# A two-helix minibinder for a phage tail fiber protein

How do you cover a surface that is greasy in one place and charged right next door? This site combines a helical stretch, where aliphatic and acidic side chains sit close together, with largely hydrophobic strands and a loop of small and polar residues. A binder has to bury the nonpolar parts without leaving the polar groups stranded.

Our target is a putative tail fiber protein with a gp53-like C-terminal domain, from an unclassified Caudoviricetes phage, and the sequence may cover just one domain. The binder has 69 residues and presents two helices to it. Every structure and binding effect I describe is predicted by computation, not measured.

Target: MPATTNRDYRYPGAGVEPDVNGDIQRLAEDVDADMDATLAALAKLPGRIQTGSATISIGSAVASATQVITFPVAFASAPNVFLQSTANVAGRASLLSLYVNATTATQFTCKMQTADNANTGTSYAIAYNWIAVL

Starting binder: SEEEGEEAYRRLSRIARMLKPLLPTLRRLAETGLSEEDQENLDFAIRRIEKDIRQIERGVKRYEEAKRQ

Computed backbone of the complex, before any changes:
């Protein structure tokens, strides 16, 4: 993004090789910061949107785990809930899926599951954001 | 590093997977007759989400193309 000149040797066509690993990392940092602003704006509509964060844990001898999240304020009916893992966990943690298992007007259940239905072999704690929209 | 790049790529992919279905839900909410303040906050969020999806798609595509070579 910096079109400015404090890094002149990085202009396209100036003989600087592309740094795709650095570029994608900078994009992730920018998107993360933008997500913070987005979540803050969404939180200003509390009758229709609620947001939060949580950590779900899974033990070594199981293939799945659940966590119930109670909305700070009950909705009039069951909202749509969207999850985003915020953990940067490599290895086996990248094989875990995270999804909404059930939703009511007062709560939702987050479920974490191994892709192959085998046990995890080690314990994990996965941080995530959630967004509920009525 | 290459590991850090792959980690960022996976993270952005997860964000886009969440934002894409969220966007139409927010757009429908924006059509329901909100207060002026609520409308402004929602419109702001929608614009940022639209931008983020575009930027993620471009960045992920460039990363994937570079890794195939």
């Amino acid at each position: 993004m910096p079109a400015t000149t404090n890094r002149d040797y990085r202009y396209p066509g100036a003989g600087v090789e592309p740094d795709v690993n650095g570029d994608i990392q900078r994009l992730a940092e920018d998107v993360d910061a933008d997500m913070d602003a987005t979540l803050a704006a969404l939180a200003k509509l509390p009758g229709r949107i609620q947001t939060g964060s949580a950590t779900i844990s899974i033990g070594s001898a199981v293939a799945s785990a659940t966590q119930v999240i109670t909305f700070p304020v009950a909705f009039a009916s069951a909202p749509n809930v969207f999850l985003q893992s915020t953990a940067n966990v490599a290895g086996r943690a990248s094989l875990l899926s995270l999804y909404v298992n059930a939703t009511t007007a007062t709560q939702f259940t987050c479920k974490m599951q191994t892709a192959d239905n085998a046990n995890t072999g080690t314990s994990y704690a996965i941080a995530y954001n959630w967004i509920a929209v009525l | 590093s290459e590991e850090e790049g792959e980690e960022a790529y996976r993270r952005l992919s997860r964000i886009a997977r969440m934002l894409k279905p969220l966007l139409p839900t927010l757009r429908r909410l924006a059509e329901t007759g909100l207060s002026e303040e609520d409308q402004e906050n929602l419109d702001f969020a929608i614009r940022r989400i639209e931008k983020d999806i575009r930027q993620i798609e471009r960045g992920v595509k460039r990363y994937e193309e570079a890794k195939r070579q």

Substitutions are always in the binder. We compare each variant with the working design, the best one so far, beginning with this sequence.

## Helix 1 along the target's helix and loop

We begin with Glu4Phe/Ala8Leu, and predicted binding is far weaker. Originally, Glu4 rests against the target's Gln25, and Ala8 against both Ile24 and Gln25. The variant has no reliably modelled placement, so there are no new contacts to inspect. Added bulk may keep the helices apart, but we cannot say which substitution is responsible.

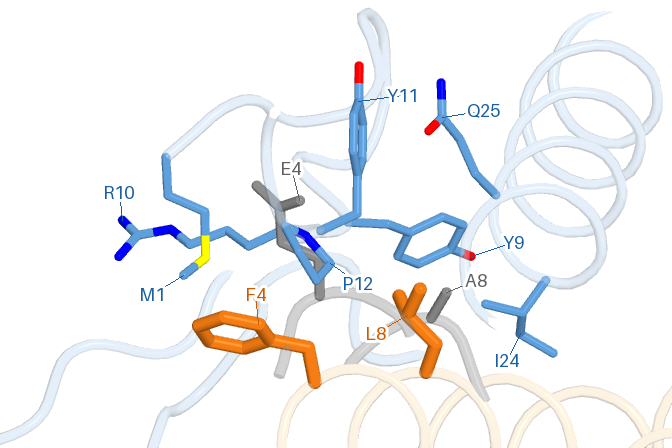
Glu4Phe/Ala8Leu near the target's Ile24 and Gln25, with old side chains gray, new ones orange and target residues blue, as in all the close-ups. In every panel, a dashed line is a polar contact in that particular model; the discussion ignores those that don't recur across predictions.

Glu7Asn/Arg11Trp leaves predicted binding about the same. Position 7 shifts from the target's Asn88 to Ala90. Arg11 gives up a salt bridge to the target's Asp32 and a hydrogen bond to the Thr86 backbone, while tryptophan lies against Ala28, Val31, Asp32 and Ala87 and hydrogen-bonds to the Ser85 backbone. The binder's Ile15 and Met18 also lose some packing. Gains and losses may cancel, and we keep the starting sequence.

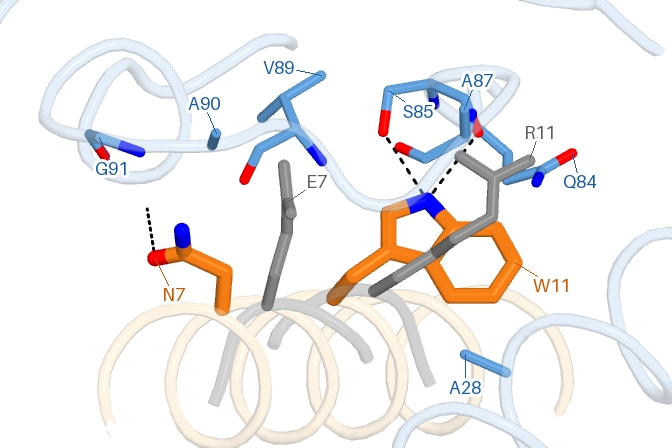
Glu7Asn/Arg11Trp with target residues including Ala28, Ser85, Ala87 and Ala90.

Ile15Thr is predicted to improve binding. Isoleucine sits against the target's Val31, Met35 and Gln84, whereas threonine only grazes Val31 and Gln84. Less contact is hardly an obvious explanation. Perhaps a smaller side chain lets the helix settle, or a hydroxyl makes a better neighbor for the glutamine amide. This variant becomes the working design.

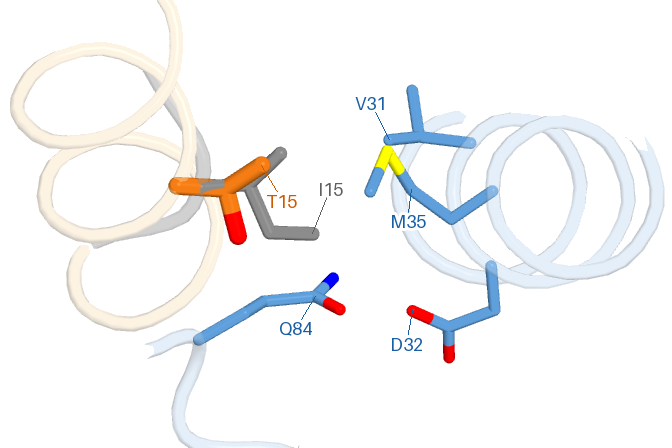
Ile15Thr beside the target's Val31, Asp32, Met35 and Gln84.

## The target's acidic stretch and its neighbors

With Arg11Gln/Lys51Leu, predicted binding is essentially unchanged. In the working design, Arg11 pairs with the target's Asp32 and hydrogen-bonds to Asn88, while Lys51 on helix 2 pairs with Asp34. Glutamine keeps a hydrogen bond to Asp32, leucine finds no lasting partner, and the binder's Arg14 gains a bond to the target's Ala87 backbone. These salt bridges seem replaceable, perhaps because water competes for the charges, but we adopt neither substitution.

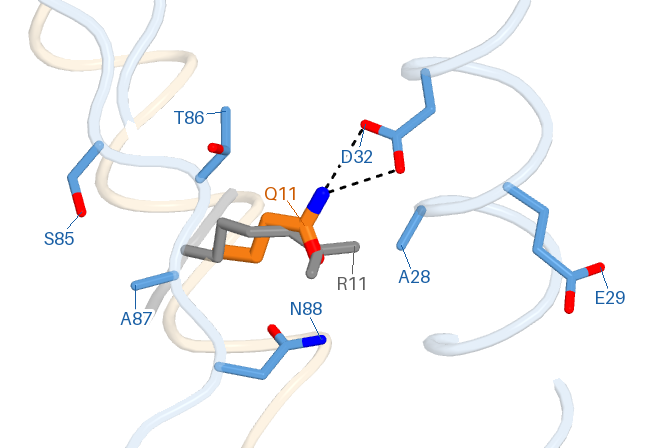
Arg11Gln with the target's Asp32, Thr86, Ala87 and Asn88.

Gln55Ala, on helix 2, makes no appreciable difference to predicted binding. Both side chains merely brush the target's Leu27, so trimming the glutamine probably removes little of value. Gln55 stays.

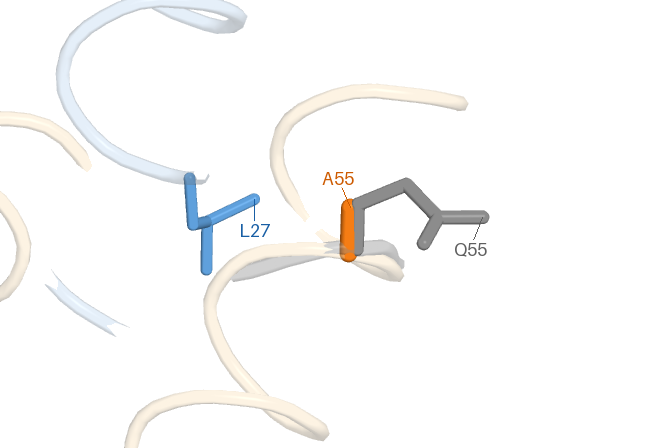
Gln55Ala next to the target's Leu27.

## Helix 1 on the strands

For Leu22Phe, predicted binding is much weaker. Leucine nestles against the target's Phe82 and Ile131. Phenylalanine keeps those partners and adds Val133, but the binder's Leu26, a turn further along, loses the target's Leu42. The rigid ring may prop the helix away from the surface, so extra hydrophobic contact need not mean a better fit. We keep leucine.

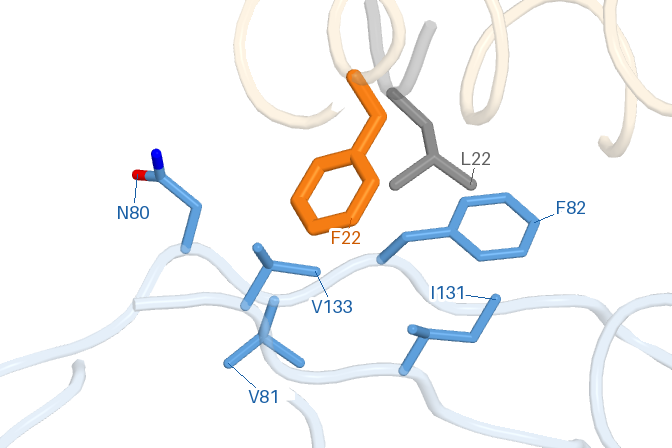
Leu22Phe against the target's Phe82, Ile131 and Val133.

## The amino-terminal turns of helix 1

Predicted binding holds steady with Tyr9Val. Tyrosine hardly reaches the target's Ile24, while valine packs against it. Meanwhile, the hydrogen bond to the target's Asn21 passes from the binder's Lys67 to its Tyr63. This looks like an even rearrangement, and it is not carried forward.

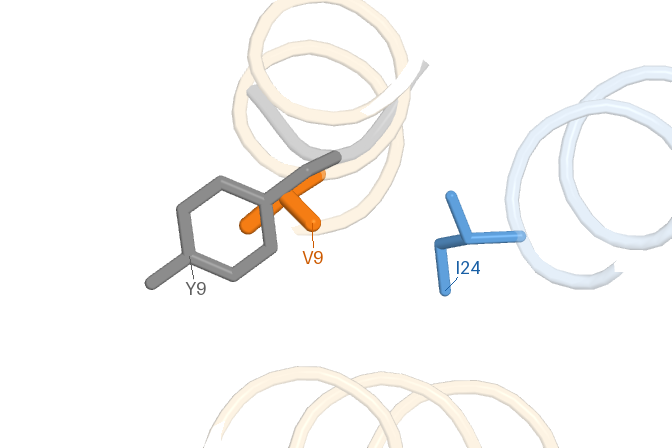
Tyr9Val beside the target's Ile24.

Next comes Glu7Asp/Tyr9Phe, with little change in predicted binding. The shorter acid moves from the target's Val89, which Glu7 now contacts, to Ala90. Phenylalanine stays as marginal to the target's Ile24 as tyrosine was, and the binder's Arg14 picks up a hydrogen bond to the target's Ser85. Both substitutions are chemically conservative, and we take neither.

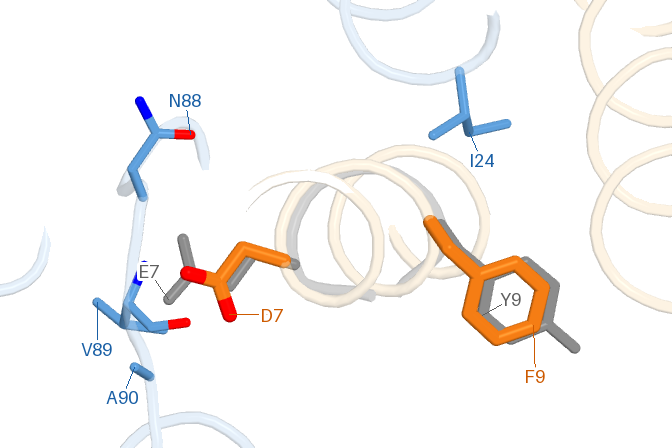
Glu7Asp/Tyr9Phe with the target's Ile24, Asn88, Val89 and Ala90.

Glu4Trp is predicted to impair binding. Tryptophan leans on the target's Gln25 just as glutamate does, but the binder's Arg11 loses its hydrogen bond to the target's Asn88. A large ring may suit this polar spot poorly and nudge the helix. That would fit the earlier variant containing Phe4, although it also changed position 8. Glu4 remains.

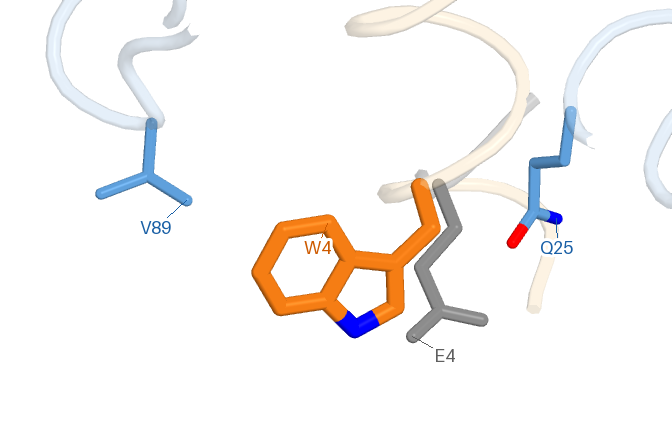
Glu4Trp near the target's Gln25 and Val89.

Arg10Lys has no clear effect on predicted binding. Lysine preserves the positive charge and the packing against the target's Ser94, and adds a hydrogen bond to it. The binder's Arg14 also gains bonds to the target's Ser85 and Ala87 backbone. New hydrogen bonds may do little more than replace those made with water, and Arg10 stays.

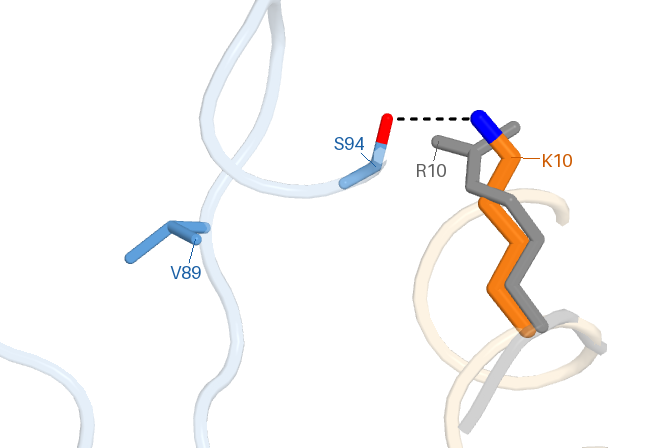
Arg10Lys with the target's Val89 and Ser94.

## Around the target's Asp32 and Asp34

With Arg48Asn, on helix 2, predicted binding stays roughly level. A salt bridge to the target's Asp34 gives way to a hydrogen bond with Thr38. A neutral polar contact apparently serves as well as the charge pair here, and the working design is unchanged.

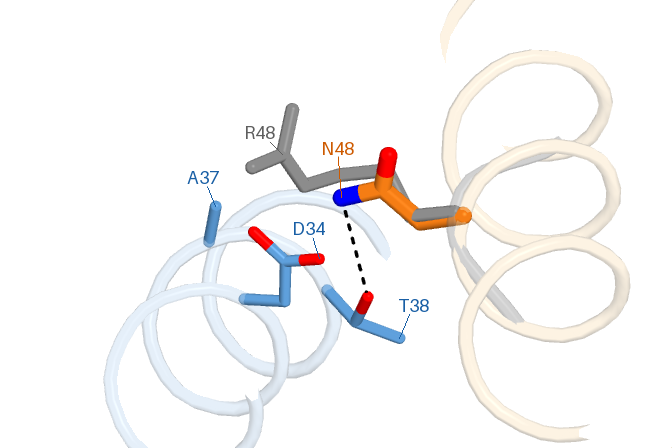
Arg48Asn beside the target's Asp34, Ala37 and Thr38.

Arg11Ile/Ile56Trp is predicted to impair binding severely. Isoleucine cannot reproduce arginine's bonds to the target's Asp32 and Asn88, and only skims Ala87 and Asn88. On helix 2, Trp56 loses the packing that Ile56 has on the target's Val31 and scarcely reaches Leu27. The binder's Thr15 gains packing on the target's Gln84, evidently too little to compensate.

Recall that the variants with tryptophan or glutamine at position 11 both kept a hydrogen bond from that residue to the target. Losing it may matter, but so may the change at position 56, and we discard both substitutions.

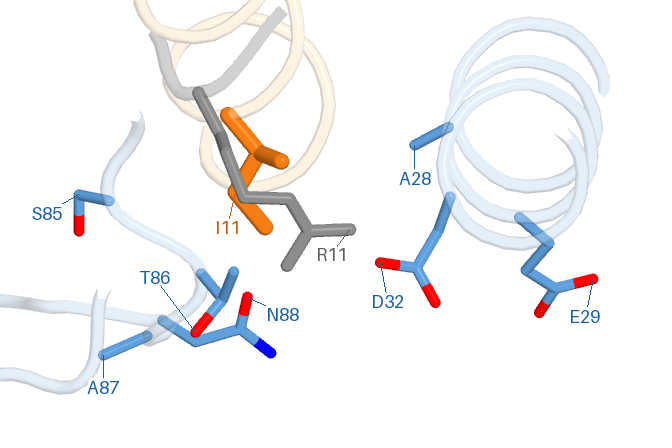
Arg11Ile with the target's Asp32, Ala87 and Asn88.

## The strands around the target's Phe82

Thr25Phe makes predicted binding weaker. Threonine, on helix 1, fits against the target's Phe82 and Val133. The ring keeps Phe82 but exchanges Val133 for the polar Asn80. As at position 22, I infer that a compact side chain follows this surface better than an aromatic one. We retain Thr25.

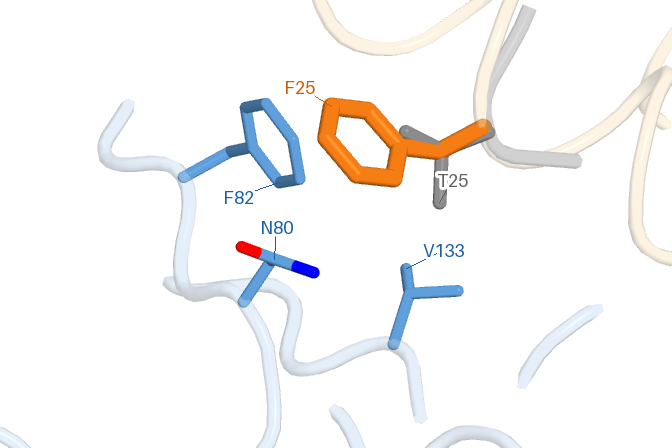
Thr25Phe against the target's Asn80, Phe82 and Val133.

## The loop and the length of helix 2

With Glu7Gln/Arg48Ile, predicted binding is stronger. Position 7 moves from the target's Val89 to Asn88, and Ile48 packs against Asp34 where arginine formed a salt bridge. The binder's Arg14 gains hydrogen bonds to the target's Ser85 and Ala87 backbone, and Asp52 gains contact with Val31. The binder's Phe44 and Tyr63 lose the target's Ala37 and Val20, respectively.

Two uncharged side chains may let the helices seat better, but neither is tested alone. Nor can Arg14 be the whole story, since the same bonds appear with Arg10Lys at no predicted benefit. Both substitutions join Thr15 in the working design.

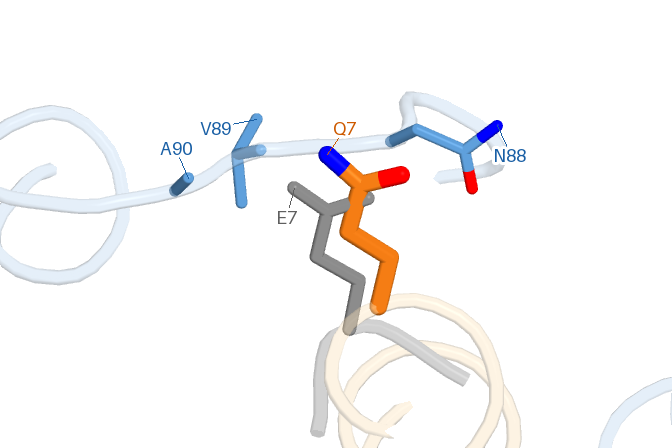
Glu7Gln beside the target's Asn88, Val89 and Ala90.

Ala66His, near the end of helix 2, leaves predicted binding much as it is. Both residues rest on the target's Val20. The binder's Tyr63 regains that same valine, and Pro21 picks up the target's Phe82. There seems to be room for a larger residue here but no reward, so Ala66 stays.

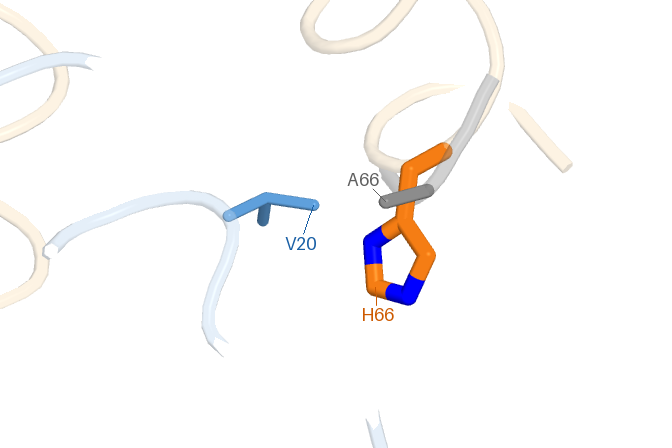
Ala66His next to the target's Val20.

Tyr9Val/Asn41Thr is predicted to impair binding greatly. Val9 again packs on the target's Ile24, which tyrosine barely reaches. On helix 2, Asn41 contacts the target's Lys44, and threonine extends that to Ala41 and Leu45. The binder's Tyr63 gains the target's Val20 and Asn21, while Arg14 loses its bond to Ser85.

These contacts do not readily explain so large a drop. Tyr9Val alone was neutral in an earlier working design, so suspicion falls on threonine, whose branched side chain may crowd the helices, though the combination could be to blame. Neither is kept.

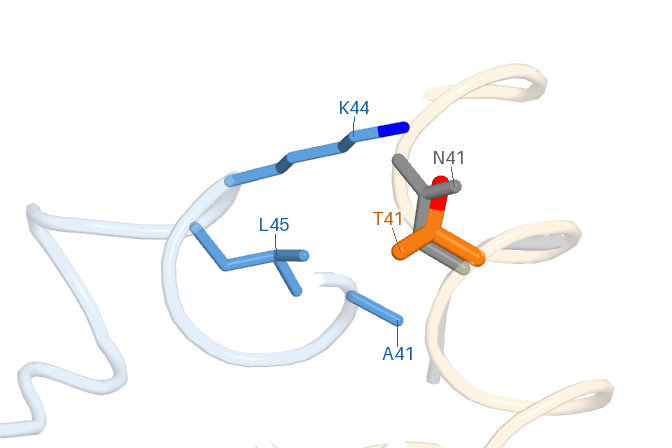
Asn41Thr with the target's Ala41, Lys44 and Leu45.

Gln55Ala, now in the updated working design, again leaves predicted binding about the same. Glutamine and alanine both remain at the fringe of the target's Leu27, suggesting that this position contributes little in either setting. We keep glutamine.

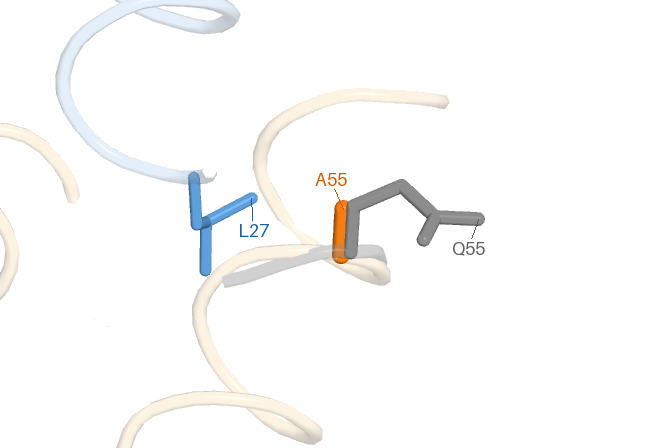
Gln55Ala near the target's Leu27.

## The interface as a whole

The best design carries Glu7Gln/Ile15Thr/Arg48Ile. Its predicted binding is far stronger than that of the starting sequence, and its interface is modelled with confidence.

Final binder: SEEEGEQAYRRLSRTARMLKPLLPTLRRLAETGLSEEDQENLDFAIRIIEKDIRQIERGVKRYEEAKRQ

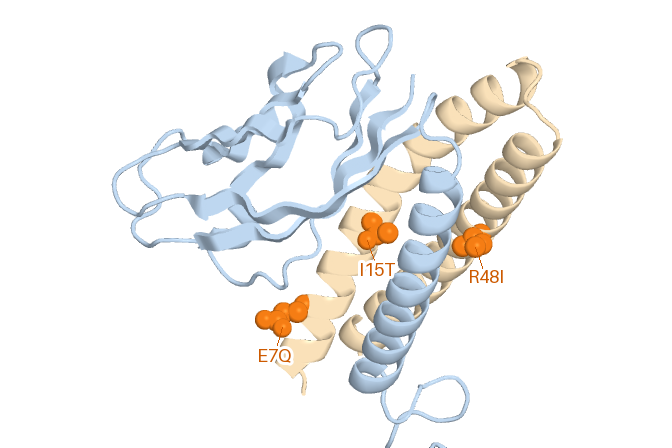
The final complex, with the target pale blue, the binder pale orange and the side chains that differ from the start shown as orange spheres.

So what does this target want? The predictions favor a hydrophobic band of closely fitting side chains. The binder's Leu12 covers the target's Ile24, Leu27, Ala28 and Val31, while Met18, Leu22, Thr25 and Leu26 lie across the strand residues Phe82, Ile131 and Val133. On helix 2, Ala45, Ile49 and Ile56 meet the target's Leu42, Thr38 and Val31. Many of these positions were never varied, so their role rests on modelled contacts alone.

Beside that band, the predictions favor a small polar residue at binder position 15, where threonine hydrogen-bonds to the target's Gln84 in the final model. Position 11 appears to need a side chain that can hydrogen-bond to the target's Asp32 or the nearby strand and loop, which Arg14 also engages. Uncharged Gln7 and Ile48 are favored as a pair, and salt bridges to the target's Asp34 look optional.

The predictions argue against aromatic bulk at binder positions 4, 22 and 25. They also warn against Leu8 with Phe4, Ile11 with Trp56, and Thr41 with Val9, although the blame within each pair is unresolved. On this surface, they favor a side chain that fits its place over one that simply touches more of the target.